User: The target is a nuclear transport factor 2 family protein from Alphaproteobacteria: MIKKNNIENYVKLFESLNLENLNKFDKLLDENIYFEDPFNKVYGIENFKRIFSNTLNKLDNVEFKVLNIISKNNIYIIKWEMIYFAFNKNNSIFGLSEVTIGANKKIVSHIDYWDSYNNFYTKIPIFGLIFKFVLSLVRKRI

The starting design is an 82-residue minibinder: MTDEELVEAAVSFVQVLFAFNVDDDELLYEARREYSRVTGASEEELKAIFDEAKEMDKKGEGRAALEFYRRELEELLKRLSQ

A model of the two together, with the target as the first chain:
Amino acid sequence: MIKKNNIENYVKLFESLNLENLNKFDKLLDENIYFEDPFNKVYGIENFKRIFSNTLNKLDNVEFKVLNIISKNNIYIIKWEMIYFAFNKNNSIFGLSEVTIGANKKIVSHIDYWDSYNNFYTKIPIFGLIFKFVLSLVRKRI
Amino acid sequence: MTDEELVEAAVSFVQVLFAFNVDDDELLYEARREYSRVTGASEEELKAIFDEAKEMDKKGEGRAALEFYRRELEELLKRLSQ
């Protein structure tokens, strides 16, 4: 059966995301997509892809897992986990994304809310206190 | 902690900062001060090494930046242990 909107393909792409398939976003995103996270605010498909190519280039073993999706009308709230290798161990960031589907069925807005200040991140060896401090400063600015 | 572990921790920290595009001077100052206190390394030298790595990263040389950062830290800590 034909899928009814692009959100399923969008989350599937994230769960298989790598440097070689970033261009698959081109069919899913509005040309002027707005992307925001705690450190970035950008418009457009190429800037969107640059955010994730930057992450994938600089971190090892990056994996996104979609944990839950709740929706009302054209707005989706997606709970996810991002896994990466650093500090000689696997690490997790948990977050929520507010994703808005436009009239053309493409993603027009994606806003990330990181809730990664849990005890998991404070256990990073030697710089655990520094990492915890970083997250508290980011939260104060948001 | 061994010198190897101290280098790996610092490199991992910078790797994460670059990967998430973290740009916070107060954070960098606090991290540098803590690393200086733990290792005895000069804050000025740590800043110089980081600043050069950051300029390399801004130019799109992110992996080279981390390799440079690792090498400079290894040399710095080696000098301190002599």

Where do they meet?

Advisor: The structures and binding outcomes here all come from computation, not measurement. Binder Phe20, in helix 1, sits among target Phe39, Leu59, Met82, Ile93 and Trp114. Binder Ala19 hydrogen-bonds through its backbone to target Asn54 and Thr55, while binder Asp57 and Arg63 form salt bridges with target Lys58 and Asp60, respectively. Helices 1 and 2 also reach a hydrophobic patch including target Phe87, Ile126 and Phe127. This design is our first reference, meaning the best so far.

User: I need a binder at least as good as the reference. Does p.Ala19Met/p.Asn21Arg/p.Val38Gln clear that bar?

Advisor: No, it is predicted to fall short. Met19 lacks alanine's backbone bonds, and Arg21 trades a hydrogen bond to target Asn40 for one to the Phe39 backbone. Gln38 reaches target Ile130, but the binder shifts and its Phe20 loses target Leu59 and Met82. Methionine may be too bulky here.

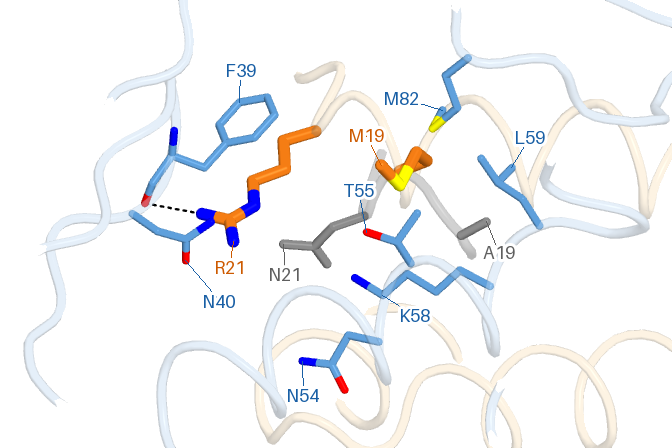
Mutations p.Ala19Met/p.Asn21Arg near target Phe39, Asn40 and Thr55, with old side chains gray, new ones orange and target residues blue. Throughout, dashed lines are the polar contacts of just the one model drawn; the description keeps to bonds found in a majority of the models.

User: Were the binder to carry p.Phe20His/p.Tyr35Leu, how would it fare?

Advisor: Likely worse than the reference. No reliable pose emerges. Histidine is smaller and more polar than phenylalanine, probably a poor match for the greasy pocket, and Leu35 removes a helix 2 ring that rests on target Phe127.

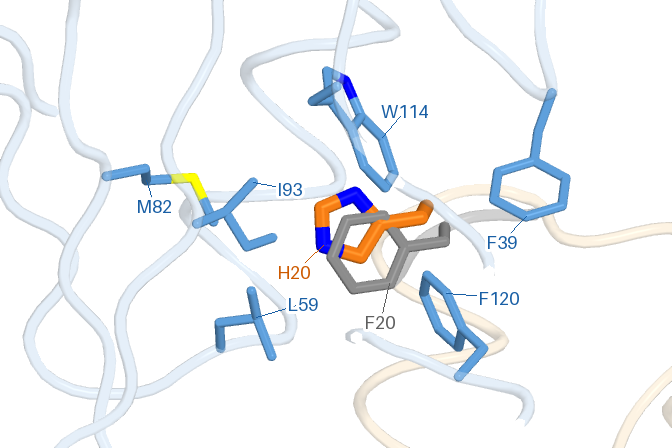
Mutation p.Phe20His with target Phe39, Leu59, Met82 and Trp114.

User: Does p.Phe18Met/p.Phe20Arg do anything to binding?

Advisor: Yes, it weakens predicted binding. Met18 keeps the backbone bond to target Asn54. Arg20 forms a salt bridge with target Asp37 but gives up the ring's hydrophobic packing, apparently a poor exchange.

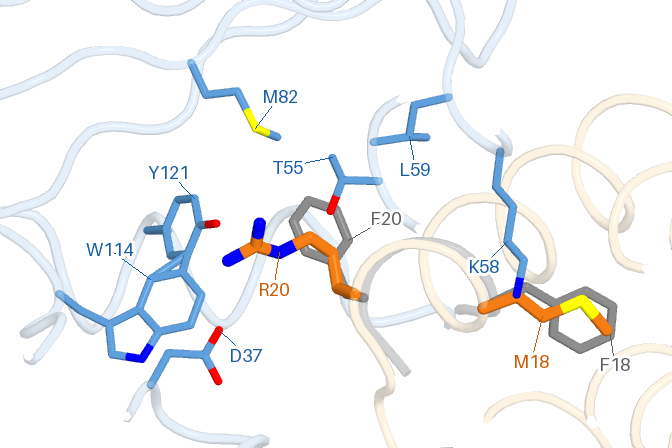
Mutations p.Phe18Met/p.Phe20Arg with target Asp37, Leu59 and Trp114.

User: Is binding preserved, improved or reduced following p.Phe20Arg/p.Arg63Ala?

Advisor: Greatly reduced, in the prediction, with no dependable placement. Besides losing the ring, the binder loses the helix 4 arginine that holds target Asp60 and the Asn57 backbone. The steeper drop than in the previous design suggests that those links matter.

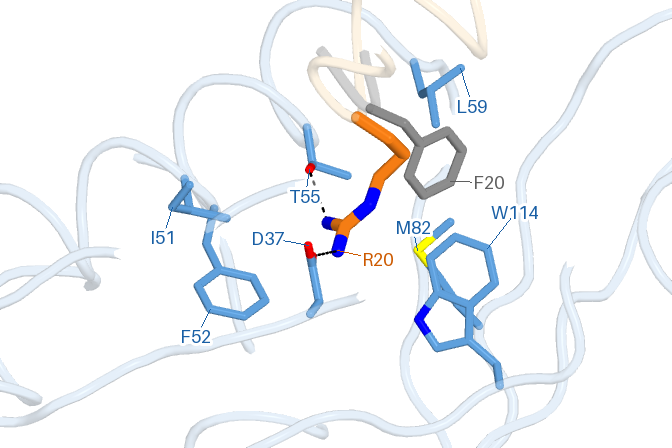
Mutation p.Phe20Arg with target Asp37, Met82 and Trp114.

User: Will the target be bound less tightly after p.Phe13Val/p.Val16Ile?

Advisor: Yes, less tightly, as modelled. In helix 1, Val13 keeps target Phe87 and adds Ile124 and Phe127. Ile16 packs against target Tyr84, Phe87 and Phe120, whereas valine only grazes the surface. These contacts do not explain the decline.

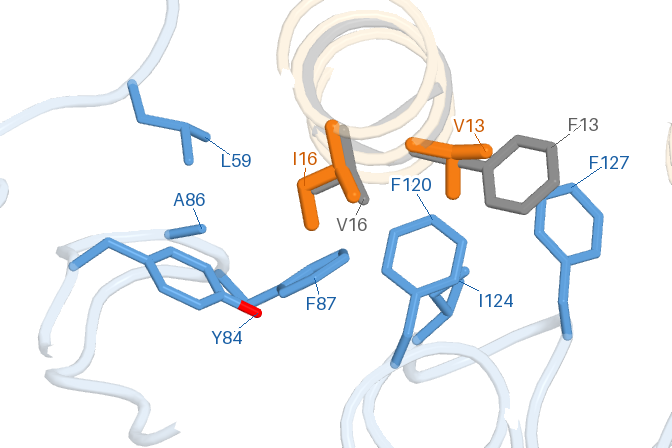
Mutations p.Phe13Val/p.Val16Ile with target Tyr84, Phe87 and Phe120.

User: Is the interaction likely to be reinforced by p.Glu30Phe/p.Tyr35Trp?

Advisor: No, likely left as is. In helix 2, Phe30 just brushes target Ile130, while Trp35 loses tyrosine's contact with target Phe127. Neither large ring finds a steady partner.

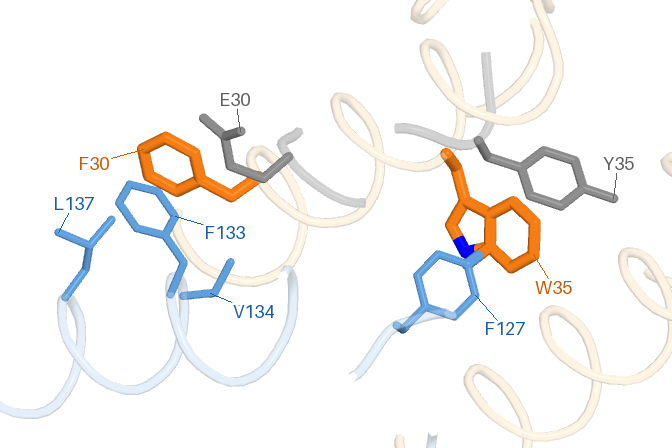
Mutations p.Glu30Phe/p.Tyr35Trp with target Phe127, Phe133 and Val134.

User: Does p.Asn21Val/p.Leu27Ile/p.Glu30Asn at least match the reference?

Advisor: No, it is predicted to fall far short, and its pose is uncertain. Valine cannot make the side-chain hydrogen bond that the binder's loop residue Asn21 offers target Asn40. Binder positions 27 and 30 have no steady contacts to lose, though their replacements could unsettle helix 2.

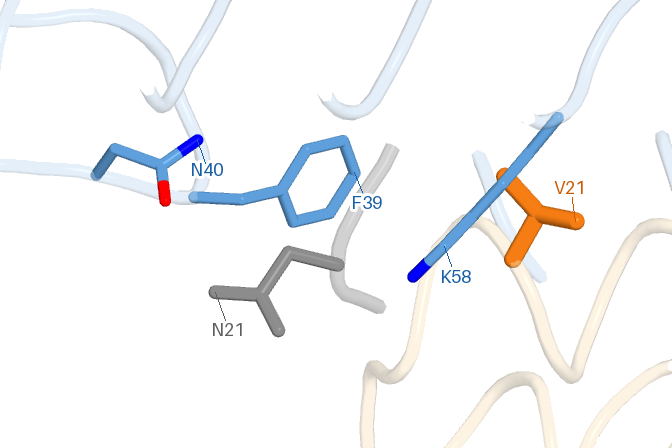
Mutation p.Asn21Val, laid onto the reference pose, with target Phe39, Asn40 and Lys58.

User: How would a binder with p.Ala19Gln/p.Val38Glu fare?

Advisor: Likely much worse, with no trustworthy pose. Binder Ala19 lies close against target Lys58 and Leu59, so glutamine may crowd that spot. Glu38 also brings a charge near the hydrophobic patch, and the two effects cannot be separated.

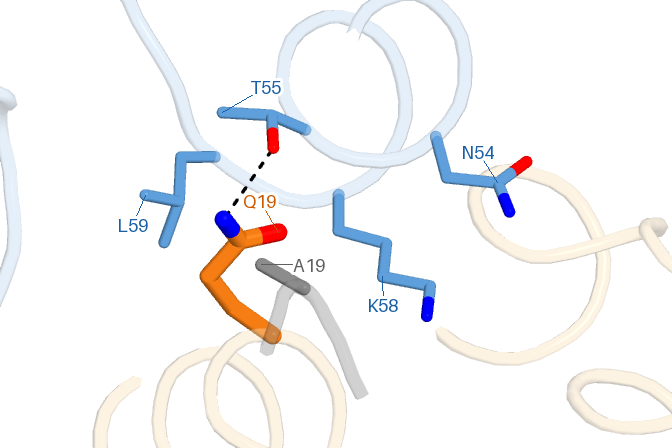
Mutation p.Ala19Gln with target Asn54, Thr55, Lys58 and Leu59.

User: Does p.Phe20Val/p.Glu30Ile/p.Arg63Phe affect binding at all?

Advisor: Yes, predicted binding weakens sharply, and the binder cannot be placed with confidence. Val20 is hydrophobic but probably too short to fill the pocket, and Phe63 cannot pair with target Asp60. Ile30 replaces a residue with no steady contact.

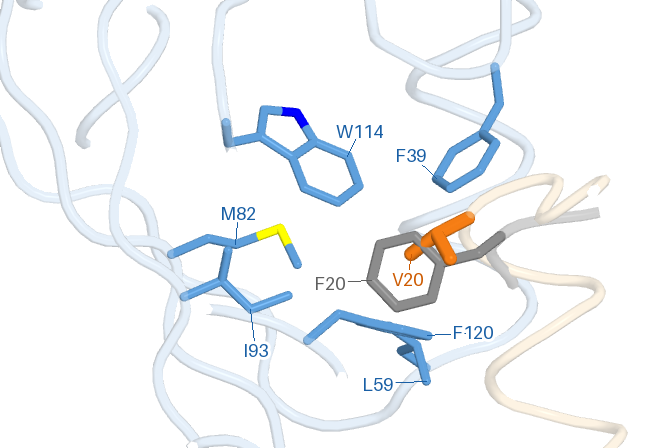
Mutation p.Phe20Val with target Phe39, Met82, Ile93 and Trp114.

User: Does p.Ala19Val/p.Asp57Ser/p.Gly62Phe preserve, improve or reduce binding?

Advisor: It greatly reduces computed binding, leaving no reliable pose. Ser57 removes the charge that pairs with target Lys58, while Val19 and Phe62 add bulk beside that same lysine. Crowding and the lost salt bridge are both plausible causes.

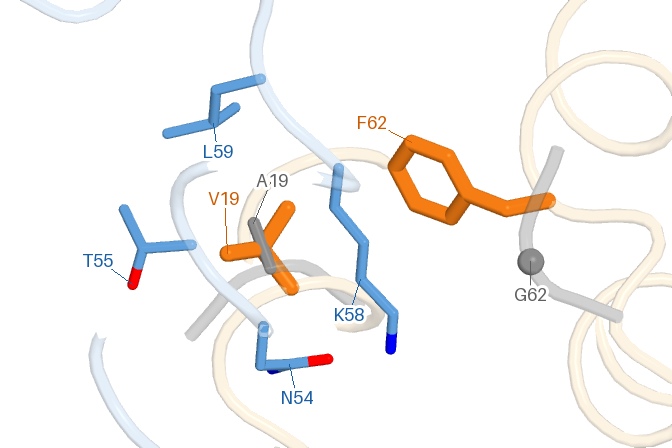
Mutations p.Ala19Val/p.Gly62Phe with target Thr55, Lys58 and Leu59.

User: Will p.Glu26Leu/p.Glu34Arg loosen the hold on the target?

Advisor: No, the predicted hold is about equally tight. Binder position 26 has no steady partner either way, and position 34 moves from target Ile130 to Phe127. The pose shifts and binder Arg63 loses its links to target Asn57 and Asp60, so those appear dispensable in this arrangement.

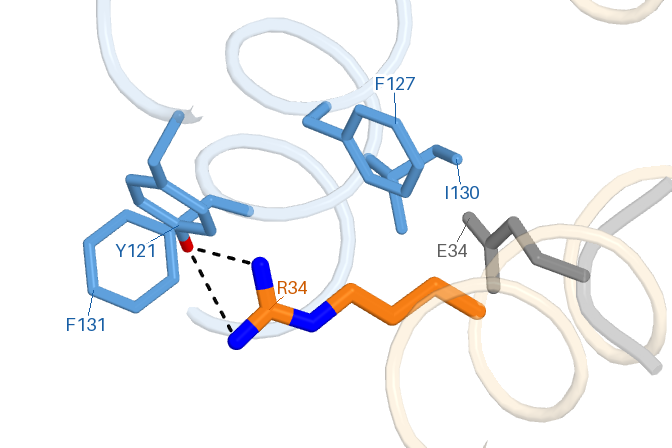
Mutation p.Glu34Arg with target Phe127, Ile130 and Phe131.

User: Is p.Ala10Pro/p.Glu30Asp/p.Tyr35Met likely to reinforce the interaction?

Advisor: No, it likely stays much the same, despite a shifted pose. Pro10, in helix 1, has no lasting contact, Asp30 skims target Tyr121, and Met35 only grazes target Phe127. Again, the binder seems able to spare Tyr35.

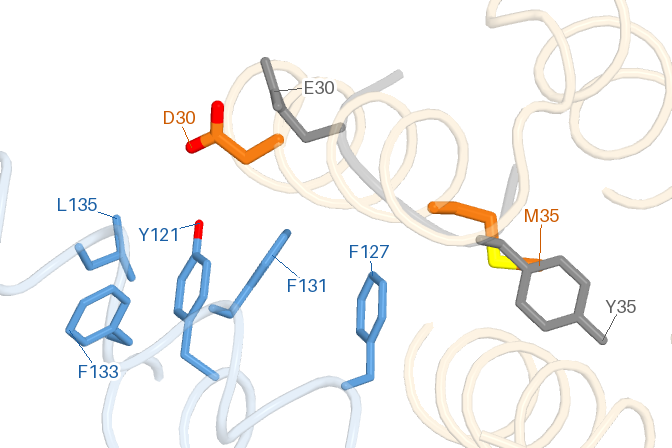
Mutations p.Glu30Asp/p.Tyr35Met with target Tyr121, Phe127 and Phe131.

User: Is p.Ala9Tyr/p.Ser12Leu/p.Asp57Arg at least as good as the reference?

Advisor: No, it is predicted to be far worse, with no convincing pose. Arg57 puts a positive charge opposite target Lys58, turning attraction into probable repulsion. Tyr9 and Leu12 also enlarge small helix 1 residues that lie against target Ile126 and Phe87, respectively.

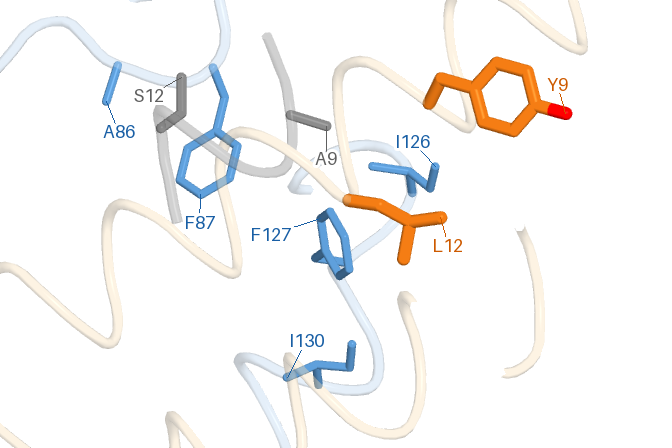
Mutations p.Ala9Tyr/p.Ser12Leu, laid onto the reference pose, with target Ala86, Phe87 and Ile126.

User: How would the binder fare with p.Ala19Gly/p.Leu27Pro?

Advisor: Likely better, and this design becomes the reference. Gly19 keeps the backbone bond to target Thr55, while Pro27 packs against target Phe120 and Tyr121, where leucine has no steady contact. The binder shifts: its Gln15 gains a bond to target Asp60, its Asn21 switches from target Asn40 to the Ile51 backbone, and the bonds to target Asn54 go. Glycine may ease a tight fit, consistent with the larger residues tried there, but proline could also be responsible.

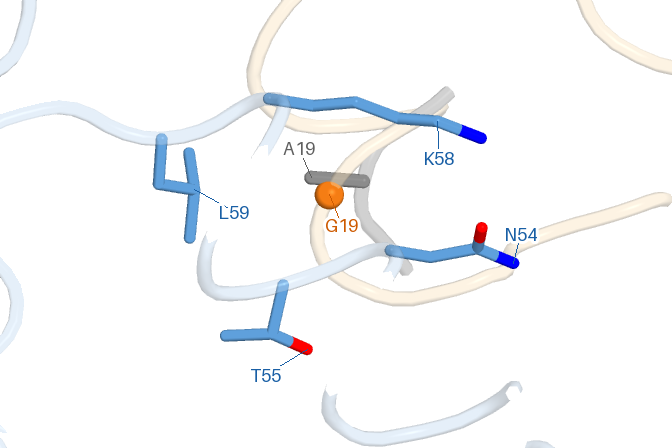
Mutation p.Ala19Gly with target Asn54, Thr55, Lys58 and Leu59.

User: On that reference, does p.Ala9Ile/p.Val22Ile do anything to binding?

Advisor: Yes, it strengthens predicted binding, and both mutations are carried forward. Binder Ala9 only brushes target Phe87 in the reference, whereas Ile9 packs against target Phe131. In the loop, Ile22 keeps valine's contact with target Phe39. Binder Ser12 gains target Ala86, and Gly19 bonds backbone to backbone with target Thr55, although binder Leu17 loses target Phe120. Fuller hydrophobic packing is a plausible explanation.

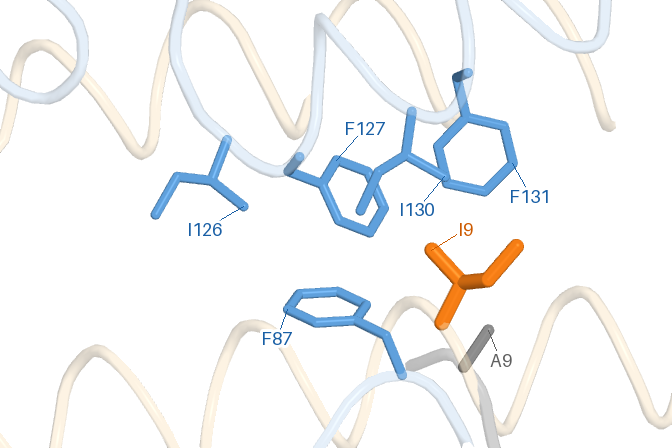
Mutation p.Ala9Ile with target Phe87, Ile126 and Phe131.

User: Is binding preserved, improved or reduced following p.Pro27Leu/p.Glu30Ala/p.Leu66Phe?

Advisor: Improved, by prediction, so all three are kept. Pro27 no longer has a steady contact in the reference, and the restored leucine packs on target Tyr121. Ala30 meets target Phe131, perhaps suiting that ring better than charged glutamate. In helix 4, Phe66 lies against target Lys58, which leucine hardly reaches. As the pose shifts, binder Asn21 returns from target Ile51 to Asn40, and Ile9 gains target Phe87. No mutation can be credited alone.

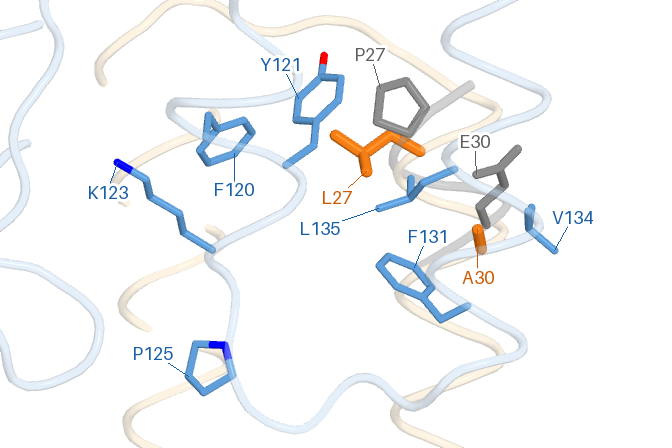
Mutations p.Pro27Leu/p.Glu30Ala with target Phe120, Tyr121 and Phe131.

User: Which design is best overall?

Advisor: That last one, which carries p.Ala9Ile/p.Ala19Gly/p.Val22Ile/p.Glu30Ala/p.Leu66Phe relative to the start. It is predicted to bind far better, with a confidently modelled interface. Its sequence is: MTDEELVEIAVSFVQVLFGFNIDDDELLYAARREYSRVTGASEEELKAIFDEAKEMDKKGEGRAAFEFYRRELEELLKRLSQ

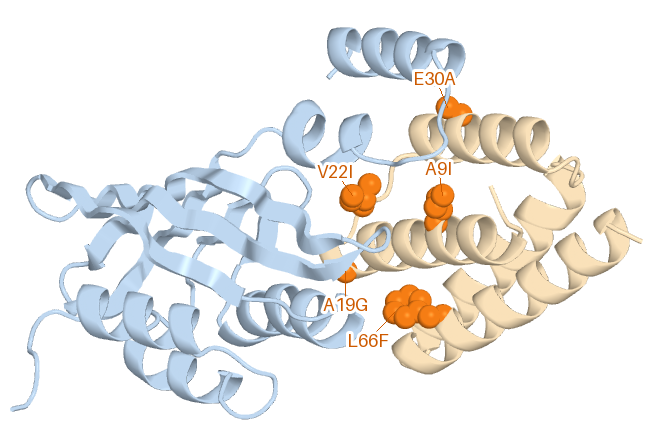
The final complex, with the target pale blue, the binder pale orange and side chains that differ from the start as orange spheres.

User: What does this target want from a binder?

Advisor: The predictions favor phenylalanine at binder position 20, filling the pocket of target Leu59, Met82, Tyr84, Ile93 and Trp114, with a tiny residue at 19 whose backbone can reach target Thr55. Around this core they favor hydrophobic packing: binder Ile9, Phe13 and Val16 by target Phe87, binder Ile22 on target Phe39, and binder Leu27 and Ala30 on target Tyr121 and Phe131, respectively.

At the polar edge, they favor binder Asp57 and Phe66 beside target Lys58, binder Gln15 and Arg63 facing target Asp60, and binder Asn21 as a hydrogen-bonding partner for target Asn40. Binder positions 26, 34 and 35 appear more tolerant.

They argue against polar or short side chains at binder position 20, anything larger than alanine at 19, and losing the negative charge at 57. Since every design combines mutations, these preferences remain inferences.